# Fitting an antibody to YjcQ

How can one binder cover exposed hydrophobic side chains while also satisfying the charges around them? This site on YjcQ, an uncharacterized protein from Bacillus subtilis, mixes phenylalanine and leucines with glutamates, lysines and loops whose backbone offers hydrogen bonds.

Target sequence: MNKDKLRYAILKEIFEGNTPLSENDIGVTEDQFDDAVNFLKREGYIIGVHYSDDRPHLYKLGPELTEKGENYLKENGTWSKAYKTIKEIKDWIK

Starting antibody Fv: VH: QVQLVQSGAEVKKPGSSVKVSCKASGGTFDDYYYHWVRQAPGQGLEWIGRIIPYYGITNYNQKFKGRATITADKSTSTAYMELSSLRSEDTAVYYCARGATNLYNLFDYWGQGTLVTVSS VL: QIQLTQSPSSLSASVGDRVTITCSASSSVLSIYWYQQKPGKAPKAWIYYTSNLASGVPSRFSGSGSGTDYTLTISSLQPEDFATYYCQQYSSFTYTFGGGTKVEIK

Modelled complex:
Amino acid sequence: MNKDKLRYAILKEIFEGNTPLSENDIGVTEDQFDDAVNFLKREGYIIGVHYSDDRPHLYKLGPELTEKGENYLKENGTWSKAYKTIKEIKDWIK
Amino acid sequence: QVQLVQSGAEVKKPGSSVKVSCKASGGTFDDYYYHWVRQAPGQGLEWIGRIIPYYGITNYNQKFKGRATITADKSTSTAYMELSSLRSEDTAVYYCARGATNLYNLFDYWGQGTLVTVSS
Amino acid sequence: QIQLTQSPSSLSASVGDRVTITCSASSSVLSIYWYQQKPGKAPKAWIYYTSNLASGVPSRFSGSGSGTDYTLTISSLQPEDFATYYCQQYSSFTYTFGGGTKVEIK
């Protein structure tokens, strides 16, 4: 599983307003999802992450990209059409 | 059914303040972002700022920072925008708009608008 | 702050014409949103995320673009399409609108 692609997919889905978003929507493990979200929050790509049951959650309201998150999407613009629906992310990030 | 109903037209003198209200219905008030956008006569749209009532977070167009204050009252499902130190160039129709949570950068529902006229 | 420049500022066209409106950003944006506004009315959501039609928008409308250059196209202009169209972007917690393009039917 490509970590950079998973991070990109999470940023793109948040920017498109496709929250709430979970590991089940993408088809990855809890550990894979949580690692990606914790990275994005810690490194300043996103805000509005809520913690419950010792896990990060991307609820319907709150998650947003910072300027750093927006720049990550722009810098990887060739990925903007790599998948069309959330269900396709799992196959793309392999 | 989503509705945003704004307070009535106002006539103000230069140097005064105006506070426009926007009452939301047809959804859970705290689930959305609320924006204020104005339109001077014969002119385009200009974003003033937004509030996220759930978090109490506001963001402003730098042009209005220091003059605009956006607030929300969860108990009445009402957003407010106050503009101080009014000038004649502040004459405009002031709209509130809702940001859909799935498409929060899109203003999907708009109030009817409130004409604010600033004249001596 | 990103500036959006719409072109043309106004146009007149006949029913059935193909109409193209441009929106140019001063620096790269991730996406553009479009609104339709008729005289005396509030704007209506029209196109979101560059190319997706809002609910109820006729299929003769389309949006495209990337980077700094975006378009709204009406494939066959209808009398009800008389309106002003605004583009909008979001970046870094700030929203900006283009100056508008007024479409008039001959």

All structures and effects on binding here are computed predictions, not measurements. H: and L: mark the antibody's heavy and light chains, unprefixed residues belong to YjcQ, and numbering is sequential along each chain.

Initially, Glu64 forms a salt bridge with H:Arg50 and hydrogen bonds with H:Tyr33 and L:Tyr90. L:Leu30, L:Tyr49 and L:Tyr90 surround Phe15, while H:Tyr33 and H:Tyr55 cover Leu61. Each step modifies the best design so far, the incumbent, and is compared with it.

## Step 1

Problem: What do H:Tyr33→Leu and L:Val29→Glu do together?

Solution: They are predicted to be tolerated, without gain, so the start remains the incumbent. Leucine lacks the hydroxyl that bonded to Glu64 and only grazes Leu61, while the glutamate loses valine's faint contact with Lys74. New hydrogen bonds from H:Tyr104 and H:Asn105 to target backbone may compensate.

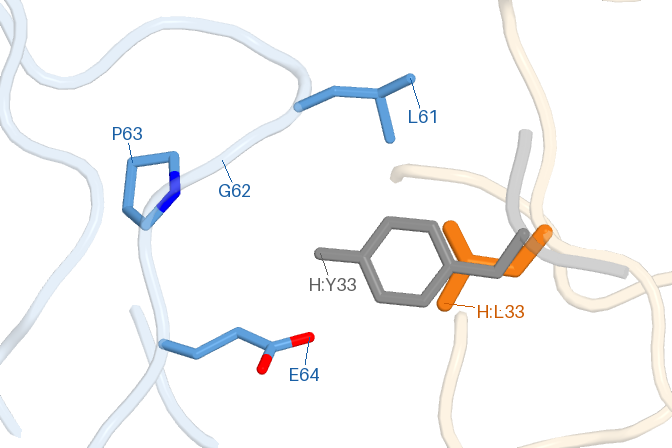
H:Tyr33→Leu beside Leu61 and Glu64, with the old side chain gray, the new one orange and target residues blue. Each close-up shows one of several predicted models, with close polar atoms joined by dashes; a bond that most other predictions lack is treated as absent in the text.

## Step 2

Problem: How do H:Tyr55→Val and L:Tyr90→Lys fare?

Solution: The modelled interaction gets much weaker, and both are dropped. Valine loses the tyrosine's packing against Leu61 and Gly62 and its hydrogen bond to the Leu61 backbone. Lysine pairs with Glu64 but gives up packing against Phe15. A salt bridge apparently cannot repay the loss of both rings.

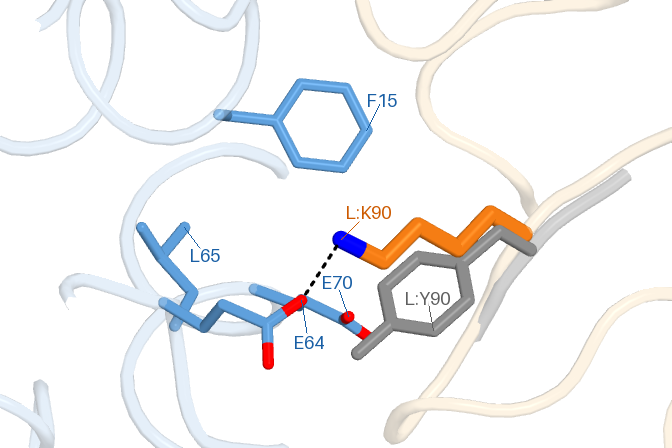
L:Tyr90→Lys with Phe15, Glu64 and Glu70.

## Step 3

Problem: What follows from H:Arg50→Lys, L:Leu30→Trp and L:Tyr49→Arg?

Solution: The set is predicted to be severely damaging and is discarded. The original residues bridge to Glu64, fit among Phe15, Glu70, Leu73 and Lys74, and cover Phe15 and Glu16, respectively. The variant cannot be placed reliably on the target, so its contacts cannot reveal which change matters.

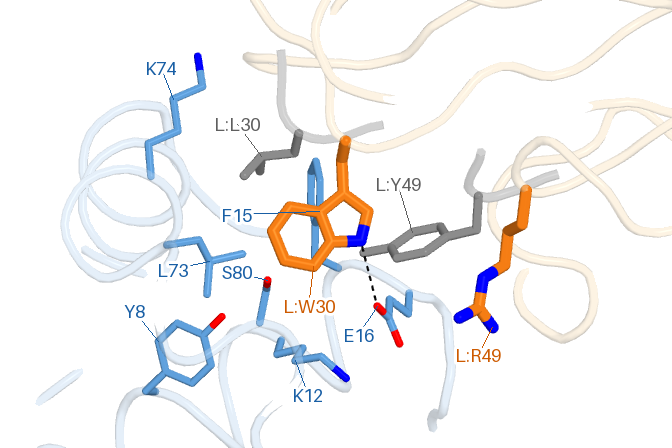
L:Leu30→Trp and L:Tyr49→Arg with Phe15, Glu16, Leu73 and Lys74.

## Step 4

Problem: What is the effect of H:Asn105→His with L:Ser31→Tyr?

Solution: The pair is expected to enhance affinity slightly, giving a new incumbent. Both old side chains merely brush Phe15, whereas both new rings rest against it. L:Tyr31 also packs against Glu16 and hydrogen-bonds to it. Fuller burial of Phe15 plausibly outweighs a lost hydrogen bond between H:Tyr33 and Glu64.

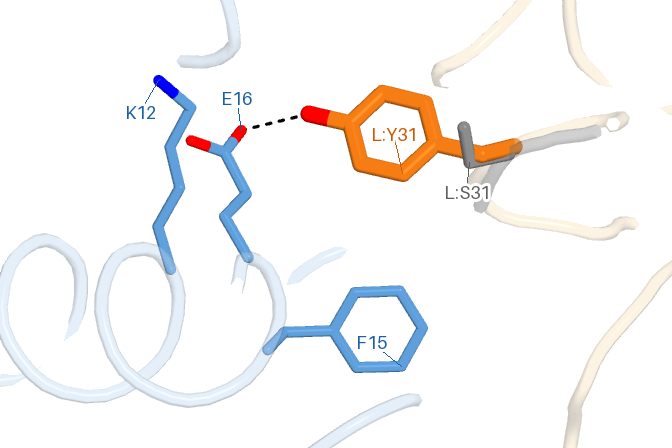
L:Ser31→Tyr with Lys12, Phe15 and Glu16.

## Step 5

Problem: How does the design respond to H:Thr101→Ser and H:Tyr104→Trp?

Solution: Predicted binding hardly moves, and the incumbent stays. Serine loosens threonine's contact with Lys60, while tryptophan lies against Lys60 and Leu61 instead of the tyrosine's current partner, Gly17. Packing seems to be redistributed, and even a new salt bridge from H:Asp31 to Lys60 brings no net gain.

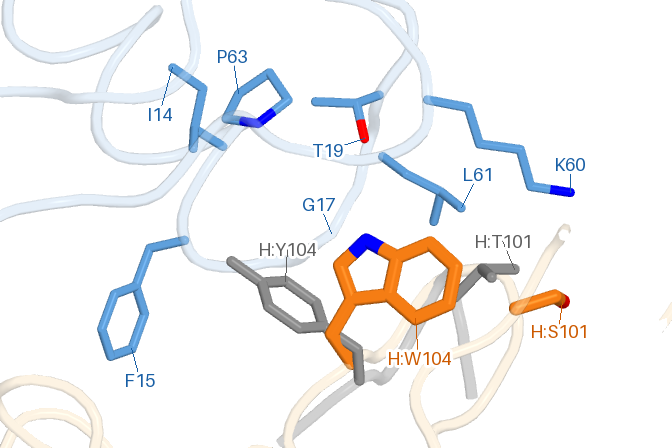
H:Tyr104→Trp and H:Thr101→Ser with Gly17, Lys60 and Leu61.

## Step 6

Problem: What happens with H:Asn102→Asp and H:His105→Asn?

Solution: They are predicted to weaken binding and are not kept. Restoring asparagine at H:105 surrenders the packing against Phe15. Aspartate remains marginal to the interface, like the residue it replaces, but puts negative charge near Glu16. Lost packing, repulsion or both could be responsible.

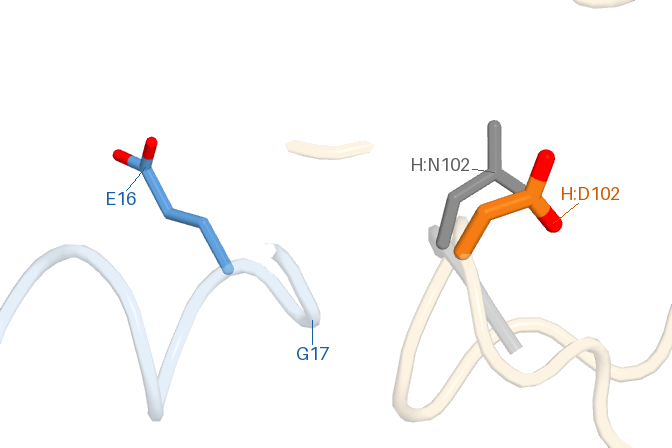
H:Asn102→Asp near Glu16 and Gly17.

## Step 7

Problem: What results from H:Thr28→Ser, H:Thr101→Glu and H:Tyr104→Arg?

Solution: The modelled interaction gets stronger, and all three enter the incumbent. H:Glu101 turns simple packing against Lys60 into a salt bridge. H:Arg104 keeps the Gly17 contact and adds hydrogen bonds to Thr19 and the backbone of Lys60 and Pro63, as suits a long side chain rich in donors.

Elsewhere, H:Tyr33 regains its bond to Glu64, and H:His105 bonds to the Phe15 backbone. Position H:28 has no lasting contact in either form, so the other changes probably matter more, though neither is isolated.

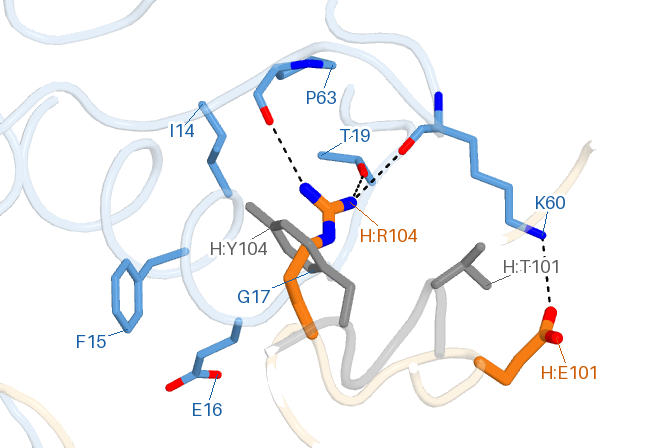
H:Tyr104→Arg and H:Thr101→Glu with Gly17, Thr19, Lys60 and Pro63.

## Step 8

Problem: What does L:Val29→Trp do alone?

Solution: It is expected to reduce affinity sharply, so valine stays. Tryptophan packs against Leu73 and Lys74, where valine only grazed Lys74. However, L:Ser28 loses its backbone bond to Lys74, and H:Arg104 and H:His105 lose their packing against Gly17 and Phe15. The bulky ring seems to gain local contact by shifting the wider interface.

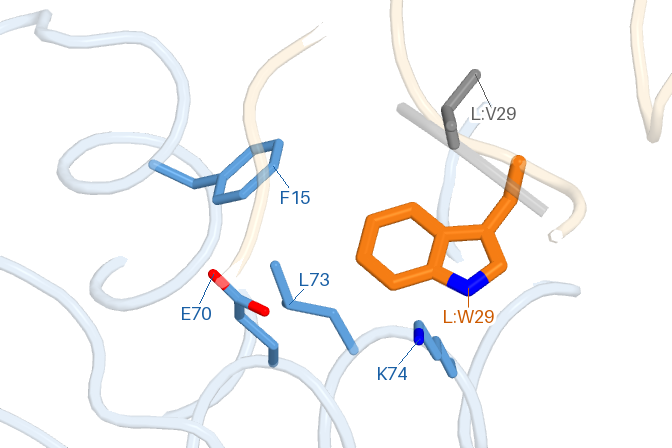
L:Val29→Trp near Leu73 and Lys74, with the old binder laid onto the new pose.

## Step 9

Problem: How do H:Tyr55→Lys, H:Arg104→Phe and L:Phe93→Ser fare?

Solution: They are predicted to weaken binding greatly, and none is retained. Lysine abandons the tyrosine's contacts with His50 and Leu61. Phenylalanine at H:104 touches Gly17 and Leu61 but cannot supply arginine's hydrogen bonds. Serine loses the ring's packing against Ile47 and Glu64. Any of these losses could contribute.

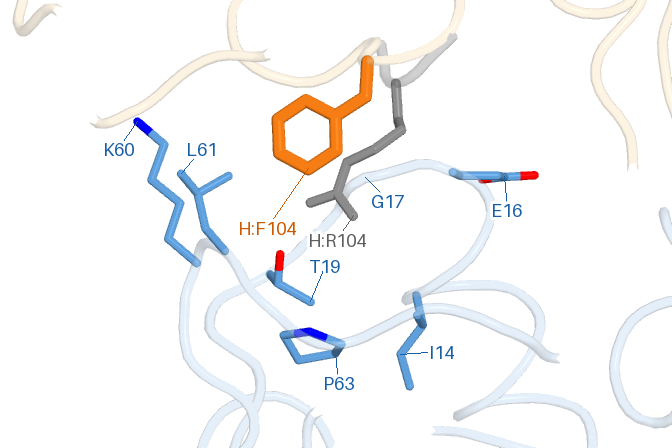
H:Arg104→Phe with Gly17, Thr19, Lys60 and Leu61.

## Step 10

Problem: What is the effect of L:Tyr90→Asn?

Solution: This single change is predicted to be highly damaging, and tyrosine stays. The short, polar asparagine scarcely reaches Phe15, against which the ring rested. H:Tyr33 and H:Arg104 also lose contacts, suggesting that L:Tyr90 both covers Phe15 and helps seat the heavy chain.

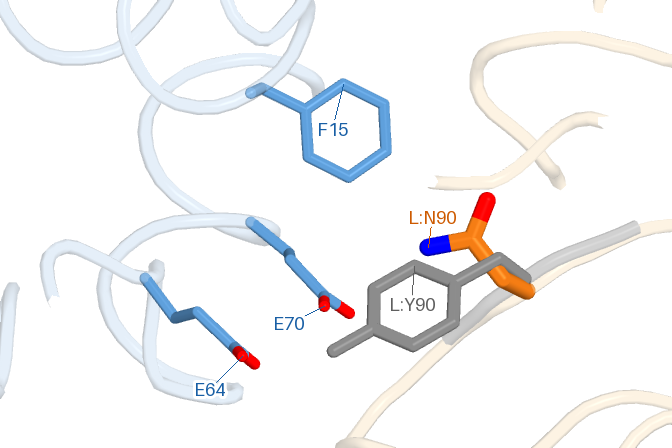
L:Tyr90→Asn with Phe15, Glu64 and Glu70.

## Step 11

Problem: What follows from H:Asn102→Lys and H:Arg104→Pro?

Solution: The modelled interaction gets weaker, leaving the incumbent in place. Lysine, like asparagine, only skims the loop around Gly17. Proline packs against Glu16 and Gly17 but has no donor to replace arginine's hydrogen bonds. H:His105 also loses its hold on Phe15, perhaps because proline constrains the neighbouring backbone.

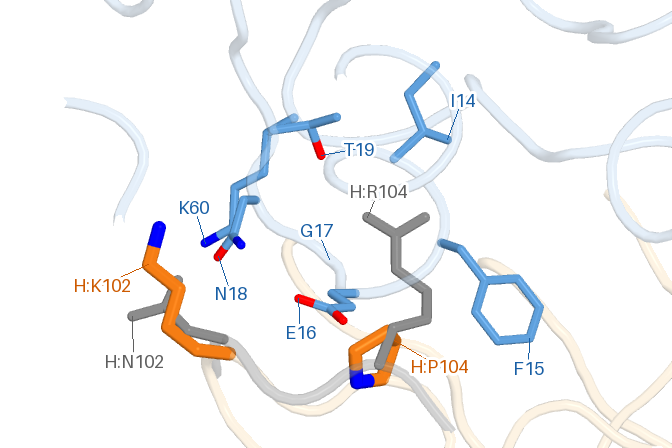
H:Arg104→Pro and H:Asn102→Lys with Phe15, Glu16, Gly17 and Thr19.

## Step 12

Problem: What do H:Tyr54→Glu, H:His105→Asn and L:Ser92→Gly do?

Solution: They are expected to reduce affinity slightly and are set aside. Position H:54 still only brushes Leu61, and glycine preserves the L:92 backbone bond to Glu70, which needs no side chain. The likelier cost is that asparagine loses histidine's packing and hydrogen bond at Phe15, while the salt bridge from H:Glu101 to Lys60 also disappears.

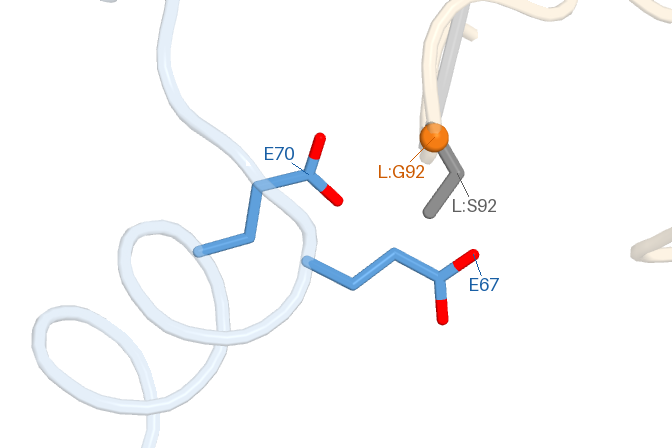
L:Ser92→Gly near Glu67 and Glu70.

## Step 13

Problem: What happens when H:Arg104→Pro accompanies L:Tyr31→Ala?

Solution: The pair is predicted to weaken binding severely and is rejected. Proline again forfeits arginine's hydrogen bonds, and alanine is too short to reach the tyrosine's partners, Phe15 and Glu16. L:Tyr90 also comes away from Phe15. The larger penalty than in step 11 hints that uncovering Phe15 adds to the cost.

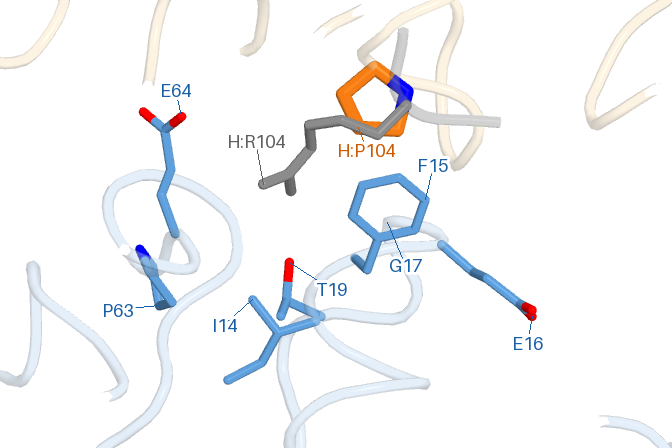
H:Arg104→Pro with Phe15, Gly17, Thr19 and Pro63.

## Step 14

Problem: How does the design respond to H:Glu101→Asp, L:Tyr49→His and L:Phe93→Arg?

Solution: The combination is predicted to be tolerated, but it does not displace the incumbent. Aspartate keeps the Lys60 salt bridge, and histidine still lies against Glu16, though without the bond to its backbone. Arginine only grazes Ile47 and Glu64, where phenylalanine packed. New contacts from H:Asp31 to Lys60 and H:Arg104 to the Ile14 backbone may offset these losses.

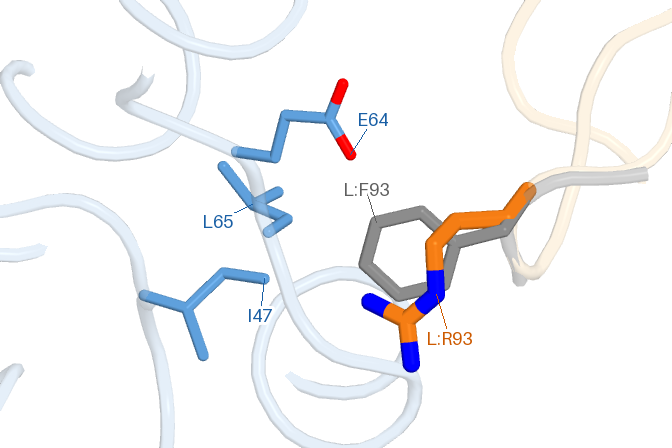
L:Phe93→Arg with Ile47, Glu64 and Leu65.

## Step 15

Problem: What does H:Leu103→Ala do alone?

Solution: It is predicted to be advantageous and joins the incumbent. Both side chains make only glancing contact with Glu16, so the contacts do not explain the gain. A smaller residue might let the loop carrying H:Arg104 and H:His105 settle more easily.

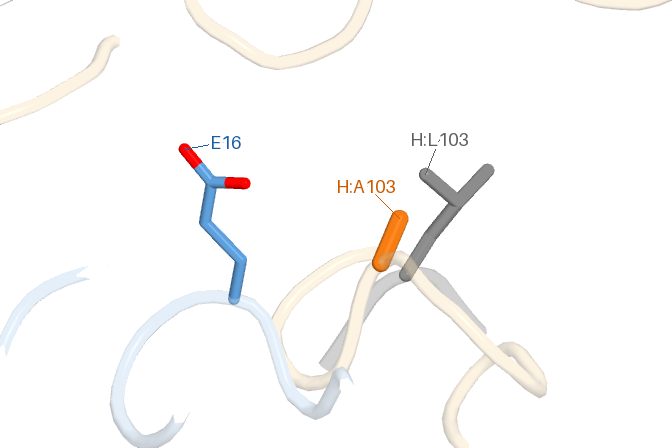
H:Leu103→Ala near Glu16.

## Step 16

Problem: What results from H:Tyr54→Ile, L:Leu30→Tyr and L:Tyr33→Val?

Solution: The set is expected to reduce affinity and is dropped. Isoleucine packs more closely against Leu61. L:Tyr30 keeps Phe15 and Leu73 but trades Glu70 and Lys74 for Ser80 and a hydrogen bond to Tyr8. Valine loses a faint Phe15 contact, and L:Tyr31 disengages from Glu16. The light-chain changes may disturb an already close fit.

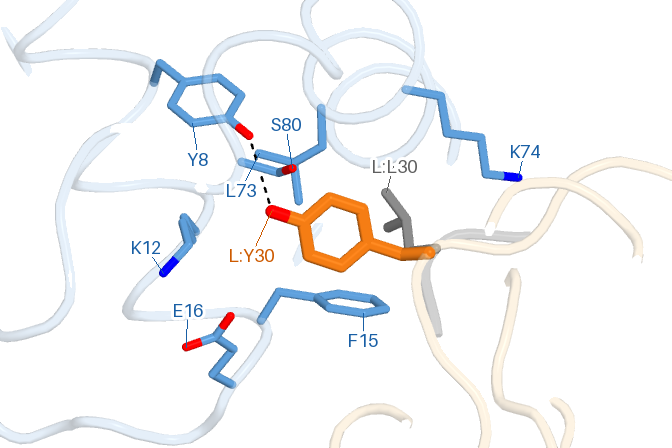
L:Leu30→Tyr with Tyr8, Phe15, Leu73 and Ser80.

## Step 17

Problem: How do H:Arg50→Asn, H:Arg104→His and L:Val29→Trp fare?

Solution: The modelled interaction gets far weaker, and the incumbent stands. Histidine, like arginine, bonds to Thr19 and the Lys60 backbone, but neutral asparagine loses the Glu64 salt bridge. Tryptophan presses against Lys74 and Gly77, and H:His105 again loses its Phe15 packing. Since L:Trp29 was very costly alone, the penalty cannot be assigned to the missing salt bridge.

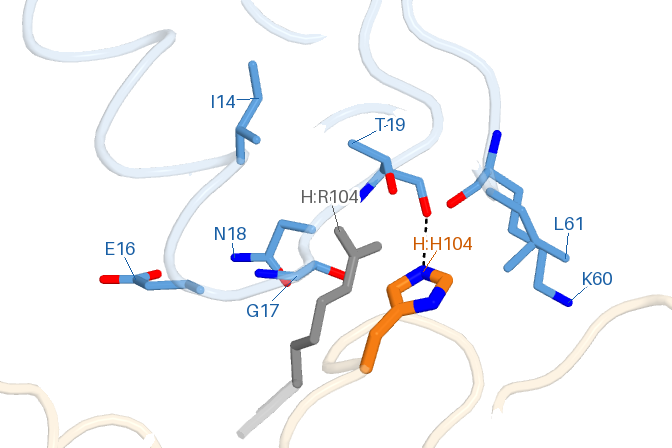
H:Arg104→His with Gly17, Thr19 and Lys60.

## Step 18

Problem: What is the effect of H:Ala100→Gly?

Solution: Predicted affinity is essentially unchanged, so alanine stays. Neither residue keeps contact with the target, and the methyl group appears dispensable. L:Tyr90 gains a hydrogen bond to Glu64 without evident benefit.

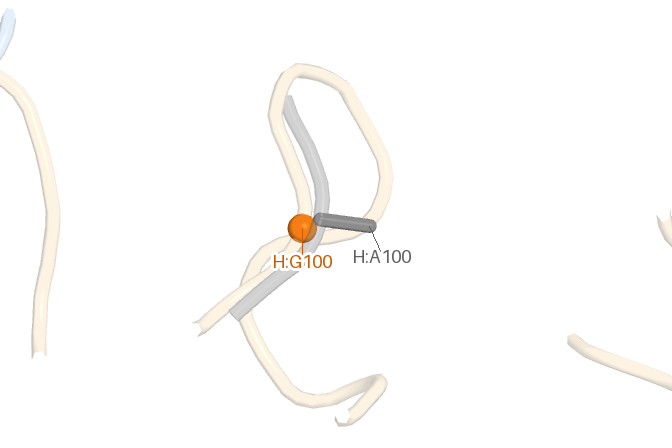
H:Ala100→Gly, with no target residue close enough to be drawn.

## What YjcQ asks of a binder

The best design overall comes from step 15 and is predicted to bind far more strongly than the start, with a confidently modelled interface. It carries H:Thr28→Ser, H:Thr101→Glu, H:Leu103→Ala, H:Tyr104→Arg, H:Asn105→His and L:Ser31→Tyr.

Final sequences: VH: QVQLVQSGAEVKKPGSSVKVSCKASGGSFDDYYYHWVRQAPGQGLEWIGRIIPYYGITNYNQKFKGRATITADKSTSTAYMELSSLRSEDTAVYYCARGAENARHLFDYWGQGTLVTVSS VL: QIQLTQSPSSLSASVGDRVTITCSASSSVLYIYWYQQKPGKAPKAWIYYTSNLASGVPSRFSGSGSGTDYTLTISSLQPEDFATYYCQQYSSFTYTFGGGTKVEIK

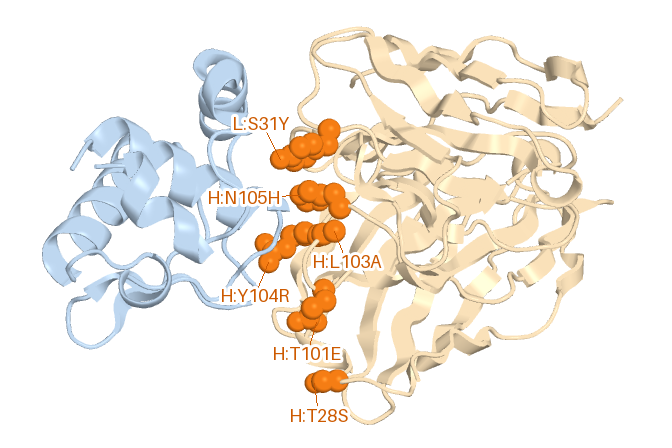
The final complex, with the target pale blue, the binder pale orange and side chains that differ from the start as orange spheres.

The predictions favor enclosing Phe15 with rings at L:90, L:31 and H:105, alongside leucine at L:30. Of these, L:Tyr90 has the clearest support, because it was changed alone. Around Leu61 they favor H:Tyr55, which combines packing with a hydrogen bond to target backbone.

The favored polar arrangement has an acid at H:101, either glutamate or aspartate, facing Lys60, and a hydrogen-bond donor such as arginine at H:104 reaching Thr19 and nearby backbone. It keeps H:Arg50 opposite Glu64, and L:Ser91 and the L:92 backbone against Glu70. These preferences rest on modelled contacts and combined changes. H:Tyr33, L:Tyr49 and L:Phe93 also meet the target, but each can be replaced in at least one combination.

Smaller residues are favored at the margins: alanine over leucine at H:103, and valine over tryptophan at L:29. The predictions argue against uncovering Phe15, removing the donors at H:104, or adding bulk that gains a local contact while loosening the rest of the interface.